Side-chain swaps in a minibinder against an ECF transporter S component

The target is the S component of a Streptococcus ECF transporter.

Target sequence: MQSNNLKYWSQTAIFVALTVVLGYIKVPTATGFLSLLDVGVYAAAFYFGGRQGALVGGLGGFLLDLLLGYPQWSLFSLVAHGGQGRLAQGIIPSRWLSGLLSSLFMVVVYAGASSLMYGPAAALPEAIPNFLQSFLGFLLAQVLVKLLRRKDG

Starting binder: HEEGLSEEEKEELKAKHYSEFFQLSAGLIVKFAEKKREARATAPSPEDAQAIPTATAIKGTKLLLRAFILHAQNNLDQIIKDFKAMLAQ

Predicted structure:
Amino acid sequence: MQSNNLKYWSQTAIFVALTVVLGYIKVPTATGFLSLLDVGVYAAAFYFGGRQGALVGGLGGFLLDLLLGYPQWSLFSLVAHGGQGRLAQGIIPSRWLSGLLSSLFMVVVYAGASSLMYGPAAALPEAIPNFLQSFLGFLLAQVLVKLLRRKDG
Amino acid sequence: HEEGLSEEEKEELKAKHYSEFFQLSAGLIVKFAEKKREARATAPSPEDAQAIPTATAIKGTKLLLRAFILHAQNNLDQIIKDFKAMLAQ
Repeated sequence: MQSNNLKYWSQTAIFVALTVVLGYIKVPTATGFLSLLDVGVYAAAFYFGGRQGALVGGLGGFLLDLLLGYPQWSLFSLVAHGGQGRLAQGIIPSRWLSGLLSSLFMVVVYAGASSLMYGPAAALPEAIPNFLQSFLGFLLAQVLVKLLRRKDG
Repeated sequence: HEEGLSEEEKEELKAKHYSEFFQLSAGLIVKFAEKKREARATAPSPEDAQAIPTATAIKGTKLLLRAFILHAQNNLDQIIKDFKAMLAQ
């Protein structure tokens, strides 16, 4: 295929791999551990746009769940982080509102999945940690992208 | 497409480089998953299992951020070399 498509997909692949690897990094909090996966999703969205953010988030979330041995979660993670990435850039004009809505979308998808799989009572304990994970990733990704753009020129 | 041989050869070489890059990228992801599964099998709790691969994940993160910078410099050869070195460990 043309070199522009190869550059697009190789950039996507680097960030998919980065997102998956960041998913293995856990930050301890009072309520447990938060994954850094969302940093990769938001960074791809901010740097390349919401379409690549959706690809990186969707593929990254899907692959991470498969590799962790949770194949029943993989499709839900594809939707949750794909939508998270898509809403992060290029649809909502306010950066803060986009961070809020992308975080809420991800939380709602996982809450829905937990409700379907384990009942509604299972969804509530996950909602706050999932929102914090997403919003922390949103904040950290803004710093990361700023640093990457300085090195990119 | 009478000049397609030269242009096709260039596209095939680019495709081979990118194919190797994608295969190595997939290999890195699988390697980190194997490290996670090993830690999980030996950890006393799920929290400990998830914490054990953090040092490896930090190495992978540094590698991939550097790979992005190298990609921006069109230095795919160095990315492939770095990925091969990581997979050999």

All structures and outcomes here come from computed predictions, not measurements.

Does p.Phe68Ile, in the binder's second helix, weaken or strengthen its predicted grip? It strengthens it, and this design becomes the parent sequence. Like phenylalanine, isoleucine touches target Phe15, Tyr47 and Leu148, but it trades Phe48 for Ile14. A broad, rigid ring may fit less comfortably between these target helices.

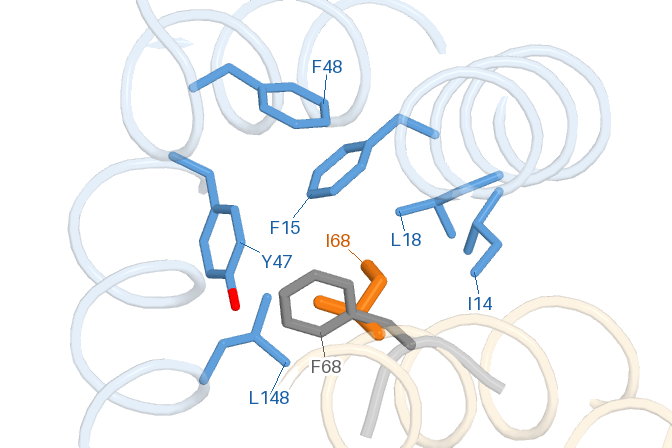
The p.Phe68Ile site, with the old side chain gray, the new one orange, and target residues including Ile14, Phe15 and Tyr47 blue. Throughout, dashed lines are the polar contacts of just the one model drawn; a bond that most other predictions lack is treated as absent in the text.

Is p.Phe22Trp + p.Ala72Ser expected to increase affinity? No, a large decrease is expected, and the parent sequence stays. In the first helix, Trp22 keeps target Trp9 and Ala13 but loses Ser10, while binder Ser72 replaces packing against target Asp152 with a hydrogen bond. Tryptophan may be too bulky, but either swap could be responsible.

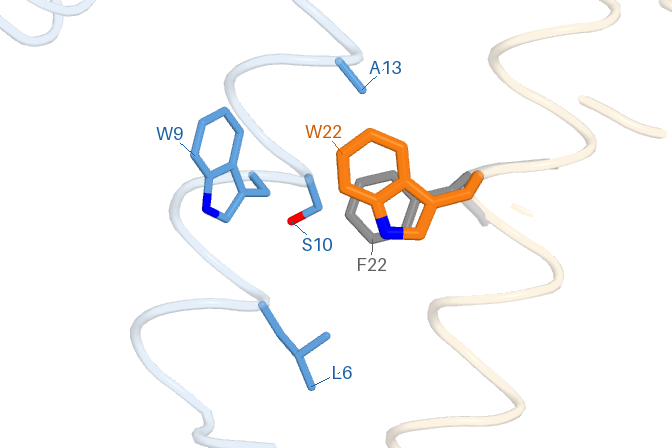
The p.Phe22Trp site beside target Leu6, Trp9, Ser10 and Ala13.

Following p.His71Asp, how does predicted binding compare with the parent sequence? It is far worse. Binder His71, late in the second helix, nestles against target Lys7, Ser10, Gln11 and Ile14, hydrogen bonding to Ser10 and the Lys7 backbone. The aspartate design cannot be placed reliably, suggesting that a short, charged group is a poor substitute for the ring.

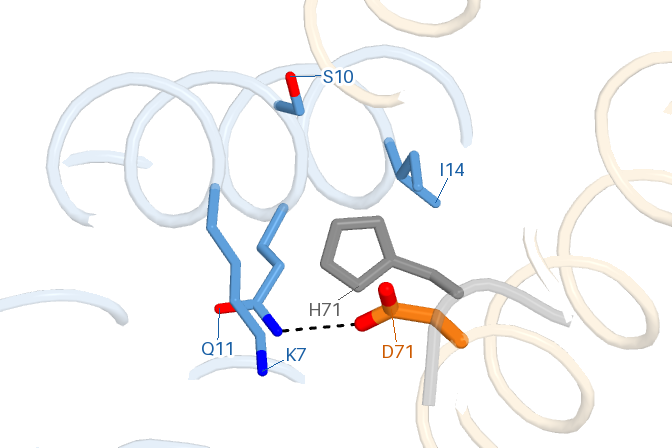
The p.His71Asp site beside target Lys7, Ser10, Gln11 and Ile14.

Does p.His71Glu + p.Asn74Tyr disrupt the modelled association? Yes, severely, leaving no trustworthy bound arrangement. The swaps remove both the histidine ring and the binder's loop residue Asn74, which hydrogen bonds to target Lys7. Their separate costs cannot be read from this pair.

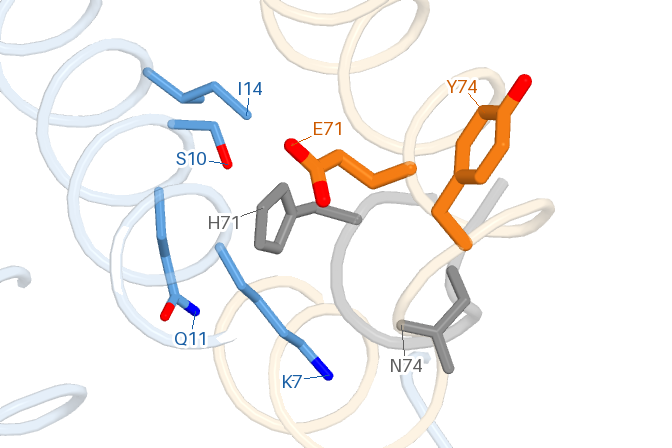
The p.His71Glu + p.Asn74Tyr design overlaid on the parent's pose, near target Lys7, Ser10, Gln11 and Ile14.

How does p.Lys36Ala compare with the parent sequence in predicted affinity? It outperforms it by a wide margin and is carried forward. Lysine, in the first helix, lies against target Tyr24 and Leu68, whereas alanine keeps only Tyr24. Meanwhile binder Gln50 reaches target Phe33, and binder Thr54 gains contacts with target Tyr24 and Ile25. Removing a long, charged chain may let this end settle against a largely nonpolar surface.

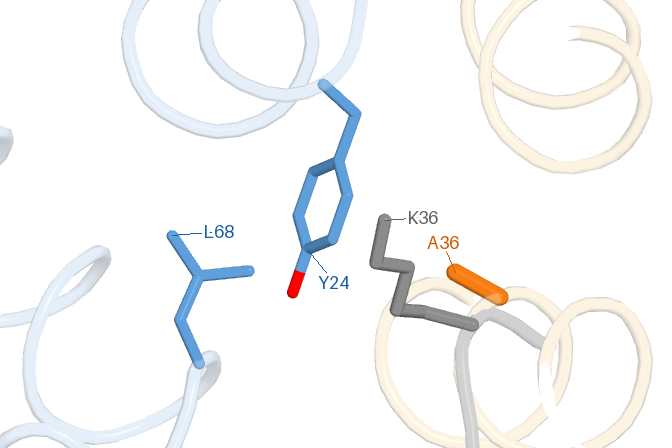
The p.Lys36Ala site beside target Tyr24 and Leu68.

If p.Phe21Asn + p.His71Arg were made, would the binder lose grip? Yes, its grip is predicted to loosen greatly, and its placement becomes uncertain. Both original rings, one from each contacting helix, rest on target Ser10 and Ile14. Strongly polar replacements probably cover that patch poorly, though neither can be blamed alone.

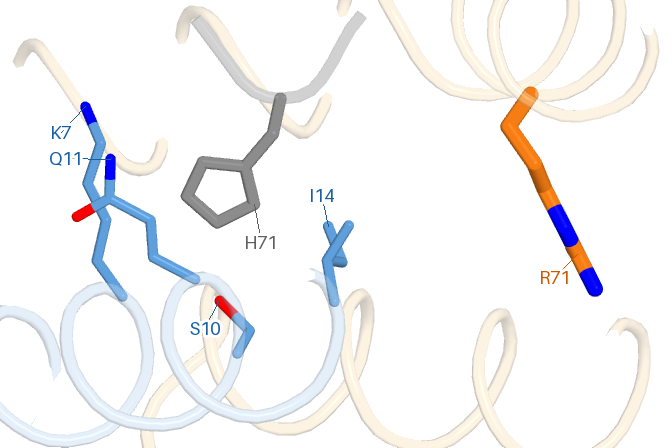
The p.His71Arg site overlaid on the parent's pose, near target Lys7, Ser10, Gln11 and Ile14.

Would p.Thr54Gly weaken or strengthen the predicted grip? It weakens it sharply, and no dependable complex emerges. Threonine touches target loop residue Ile25 and hydrogen bonds to the backbone of target Tyr24. Glycine has no side chain to offer, and its flexibility may also unsettle the binder's second helix.

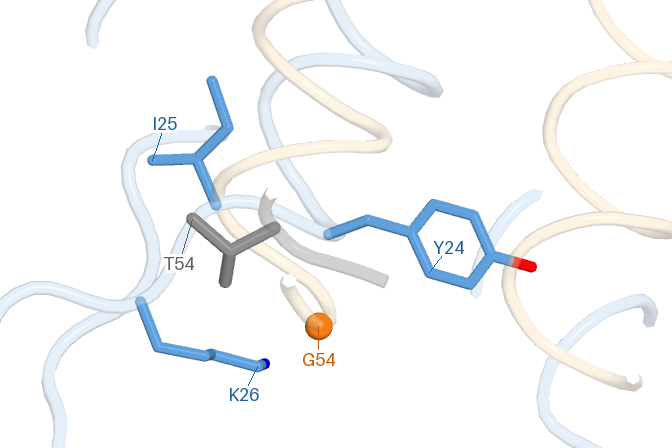
The p.Thr54Gly site overlaid on the parent's pose, near target Tyr24, Ile25 and Lys26.

Is p.Asn74Tyr alone expected to raise affinity? No, a steep fall is expected. The binder loop gives up its hydrogen bond to target Lys7, and tyrosine finds no lasting partner. Binder Ala67 also leaves target Ile14, and binder His71 loses its bond to target Ser10, so the larger residue may disturb the neighboring helix's seating.

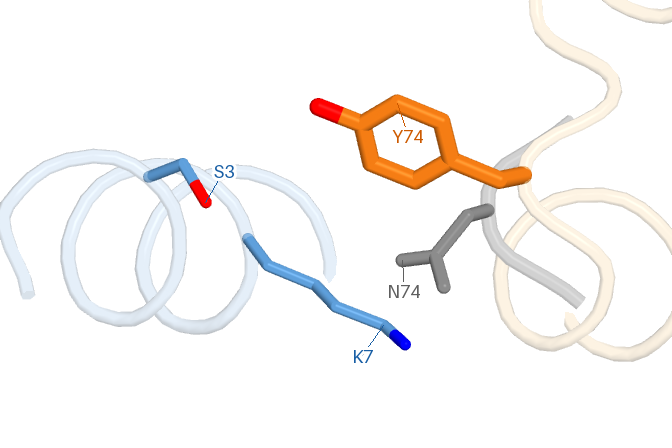
The p.Asn74Tyr site with target Ser3 and Lys7.

After p.Phe21Ile + p.Pro53Ile, how does the binder compare with the parent sequence? It is predicted to bind better, and both swaps are kept. Binder Ile21 retains target Ser10 and Ile14, while Ile53 rests against target Tyr24, which proline only grazed. The first helix gains contacts with target Ser3 and Ala13, although some others go, including binder Thr54's hydrogen bond. Replacing proline could steady the second helix, but the credit cannot be divided.

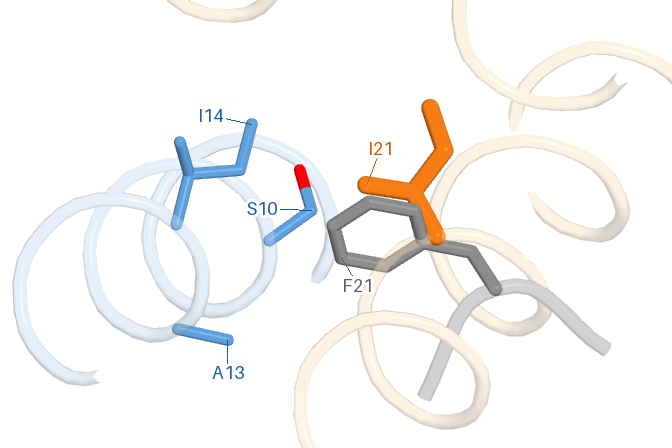
The p.Phe21Ile site beside target Ser10, Ala13 and Ile14.

Does p.Ile68Arg disrupt association? No, predicted association is about the same, and isoleucine stays. Arginine keeps target Phe15 and Tyr47 and exchanges Ile14 and Leu148 for Phe48. It also hydrogen bonds to target Tyr47 and forms a salt bridge with Asp152, which may offset the cost of bringing a charge among nonpolar residues.

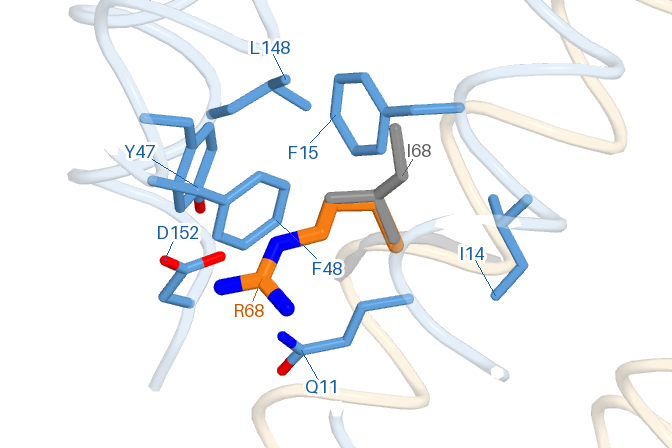
The p.Ile68Arg site with target residues including Phe15, Tyr47, Phe48 and Asp152.

Where does p.Arg40Ile stand against the parent sequence in predicted affinity? It falls far short, with no reliable placement on the target. Arg40, in the binder's first helix, only brushes target Tyr24 and Leu68, so its contacts do not explain the loss.

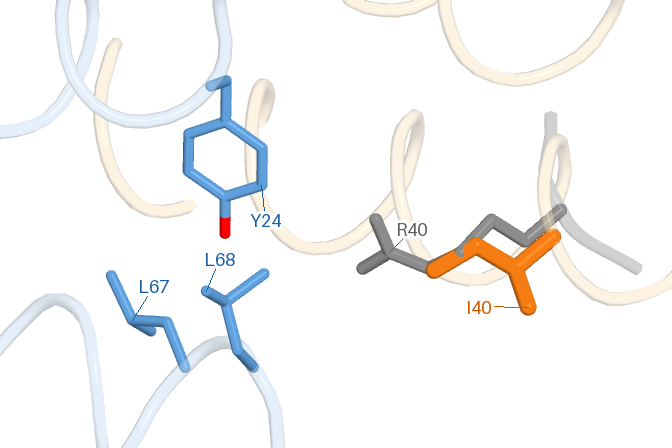
The p.Arg40Ile site overlaid on the parent's pose, near target Tyr24, Leu67 and Leu68.

Would a binder carrying p.Leu64Pro + p.Leu65Arg lose grip? Yes, a much looser grip is predicted, with no clear binding position. Binder Leu64 covers target Ala17, Leu18 and Val21, and binder Leu65 covers target Leu18, Leu144 and Leu148. Proline may distort the second helix, and arginine may bury a charge in this greasy surface; either could suffice.

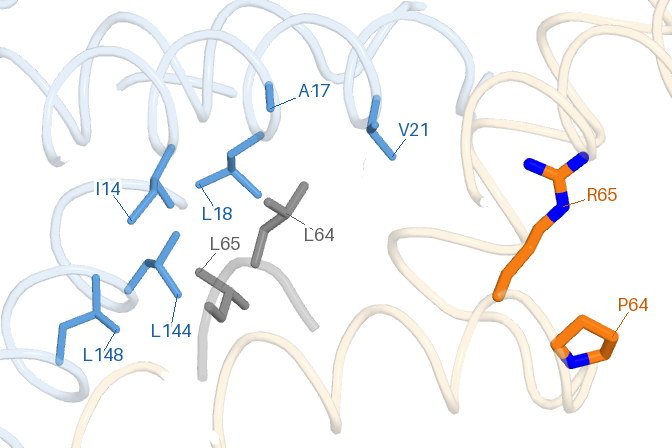
The p.Leu64Pro + p.Leu65Arg design overlaid on the parent's pose, near target Ala17, Leu18, Val21, Leu144 and Leu148.

Does p.His71Phe weaken or strengthen the grip? Neither, the predicted grip is essentially unchanged, and histidine stays. Phenylalanine touches target Lys7, Ser10, Gln11 and Ile14 without histidine's hydrogen bond to Ser10. Set beside the charged replacements, this suggests that a neutral ring matters more than that bond.

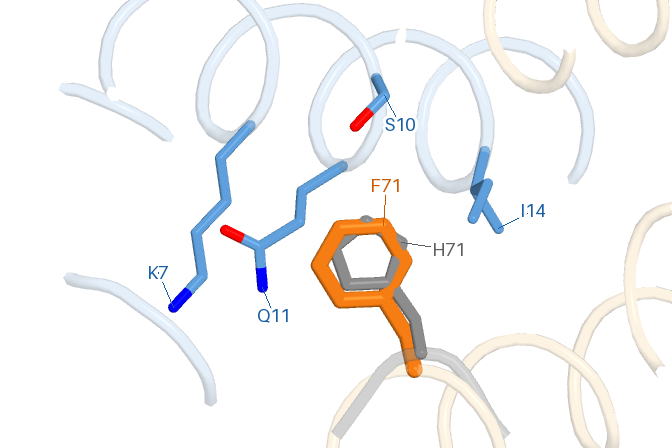
The p.His71Phe site beside target Lys7, Ser10, Gln11 and Ile14.

Should we expect p.Ala33Thr to increase affinity? No, little change is expected, and the swap is not kept. This first-helix position still touches target Leu67 and adds a hydrogen bond to Tyr24. Binder Arg37 bonds to the target's Leu67 backbone, but binder Phe32 loses target Tyr24, so gains and losses may cancel.

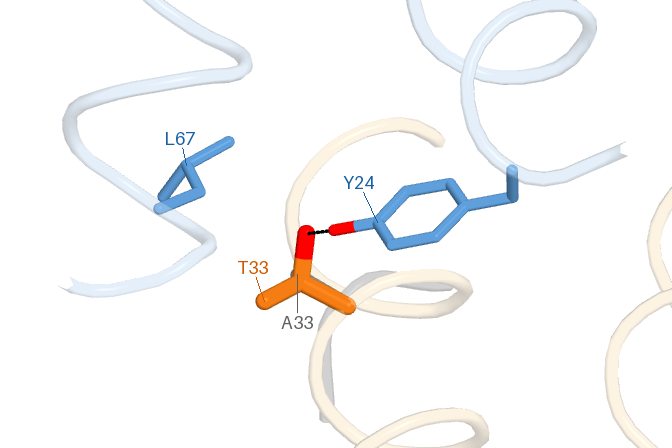
The p.Ala33Thr site beside target Tyr24 and Leu67.

Following p.Ile69Leu, how does predicted binding compare? It is comparable, so the parent sequence stands. Leucine keeps target Leu148 and Lys151 and adds Asp152, while binder Gln73 loses its hydrogen bond to the target's Lys151 backbone. This second-helix site appears to accept either of these similar nonpolar chains.

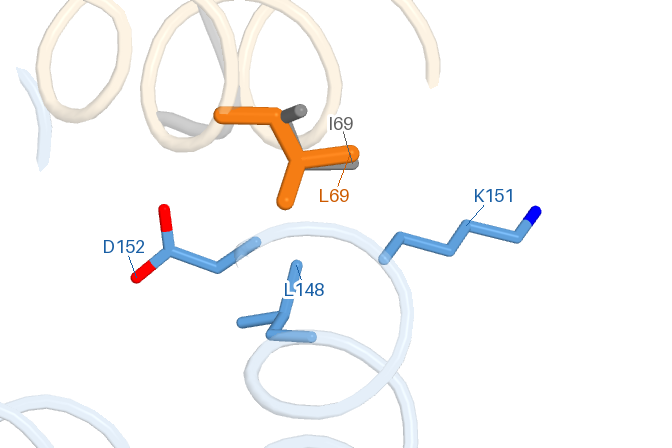
The p.Ile69Leu site beside target Leu148, Lys151 and Asp152.

The best design overall carries p.Phe21Ile + p.Lys36Ala + p.Pro53Ile + p.Phe68Ile and is predicted to bind far better than the starting binder.

Its sequence: HEEGLSEEEKEELKAKHYSEIFQLSAGLIVKFAEKAREARATAPSPEDAQAIITATAIKGTKLLLRAIILHAQNNLDQIIKDFKAMLAQ

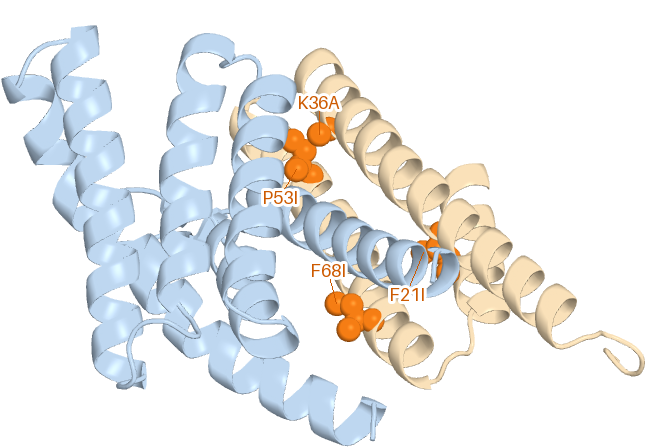
The final complex, with the target pale blue, the binder pale orange, and side chains that differ from the start as orange spheres.

What, then, does this target want? The predictions favor two helices presenting a mostly nonpolar face. Binder Leu64, Leu65 and Ile68 cover the patch around target Ile14, Leu18 and Leu148, while binder Ile21 and Phe22 meet the target helix from Trp9 to Ile14. Near target Tyr24, they favor a small residue at binder position 36, threonine over glycine at 54, and isoleucine at 53, tested only alongside Ile21. Near target Lys7, they favor a neutral ring at binder position 71 and asparagine over tyrosine at 74.

In the binder, Thr33 and Leu69 are tolerated, as is Arg68, which finds polar partners. The predictions argue against aspartate at 71 and isoleucine in place of Arg40. On the weaker evidence of paired swaps, they also discourage other charges at 71, asparagine at 21, Trp22 with Ser72, and proline or charge in place of the two central leucines.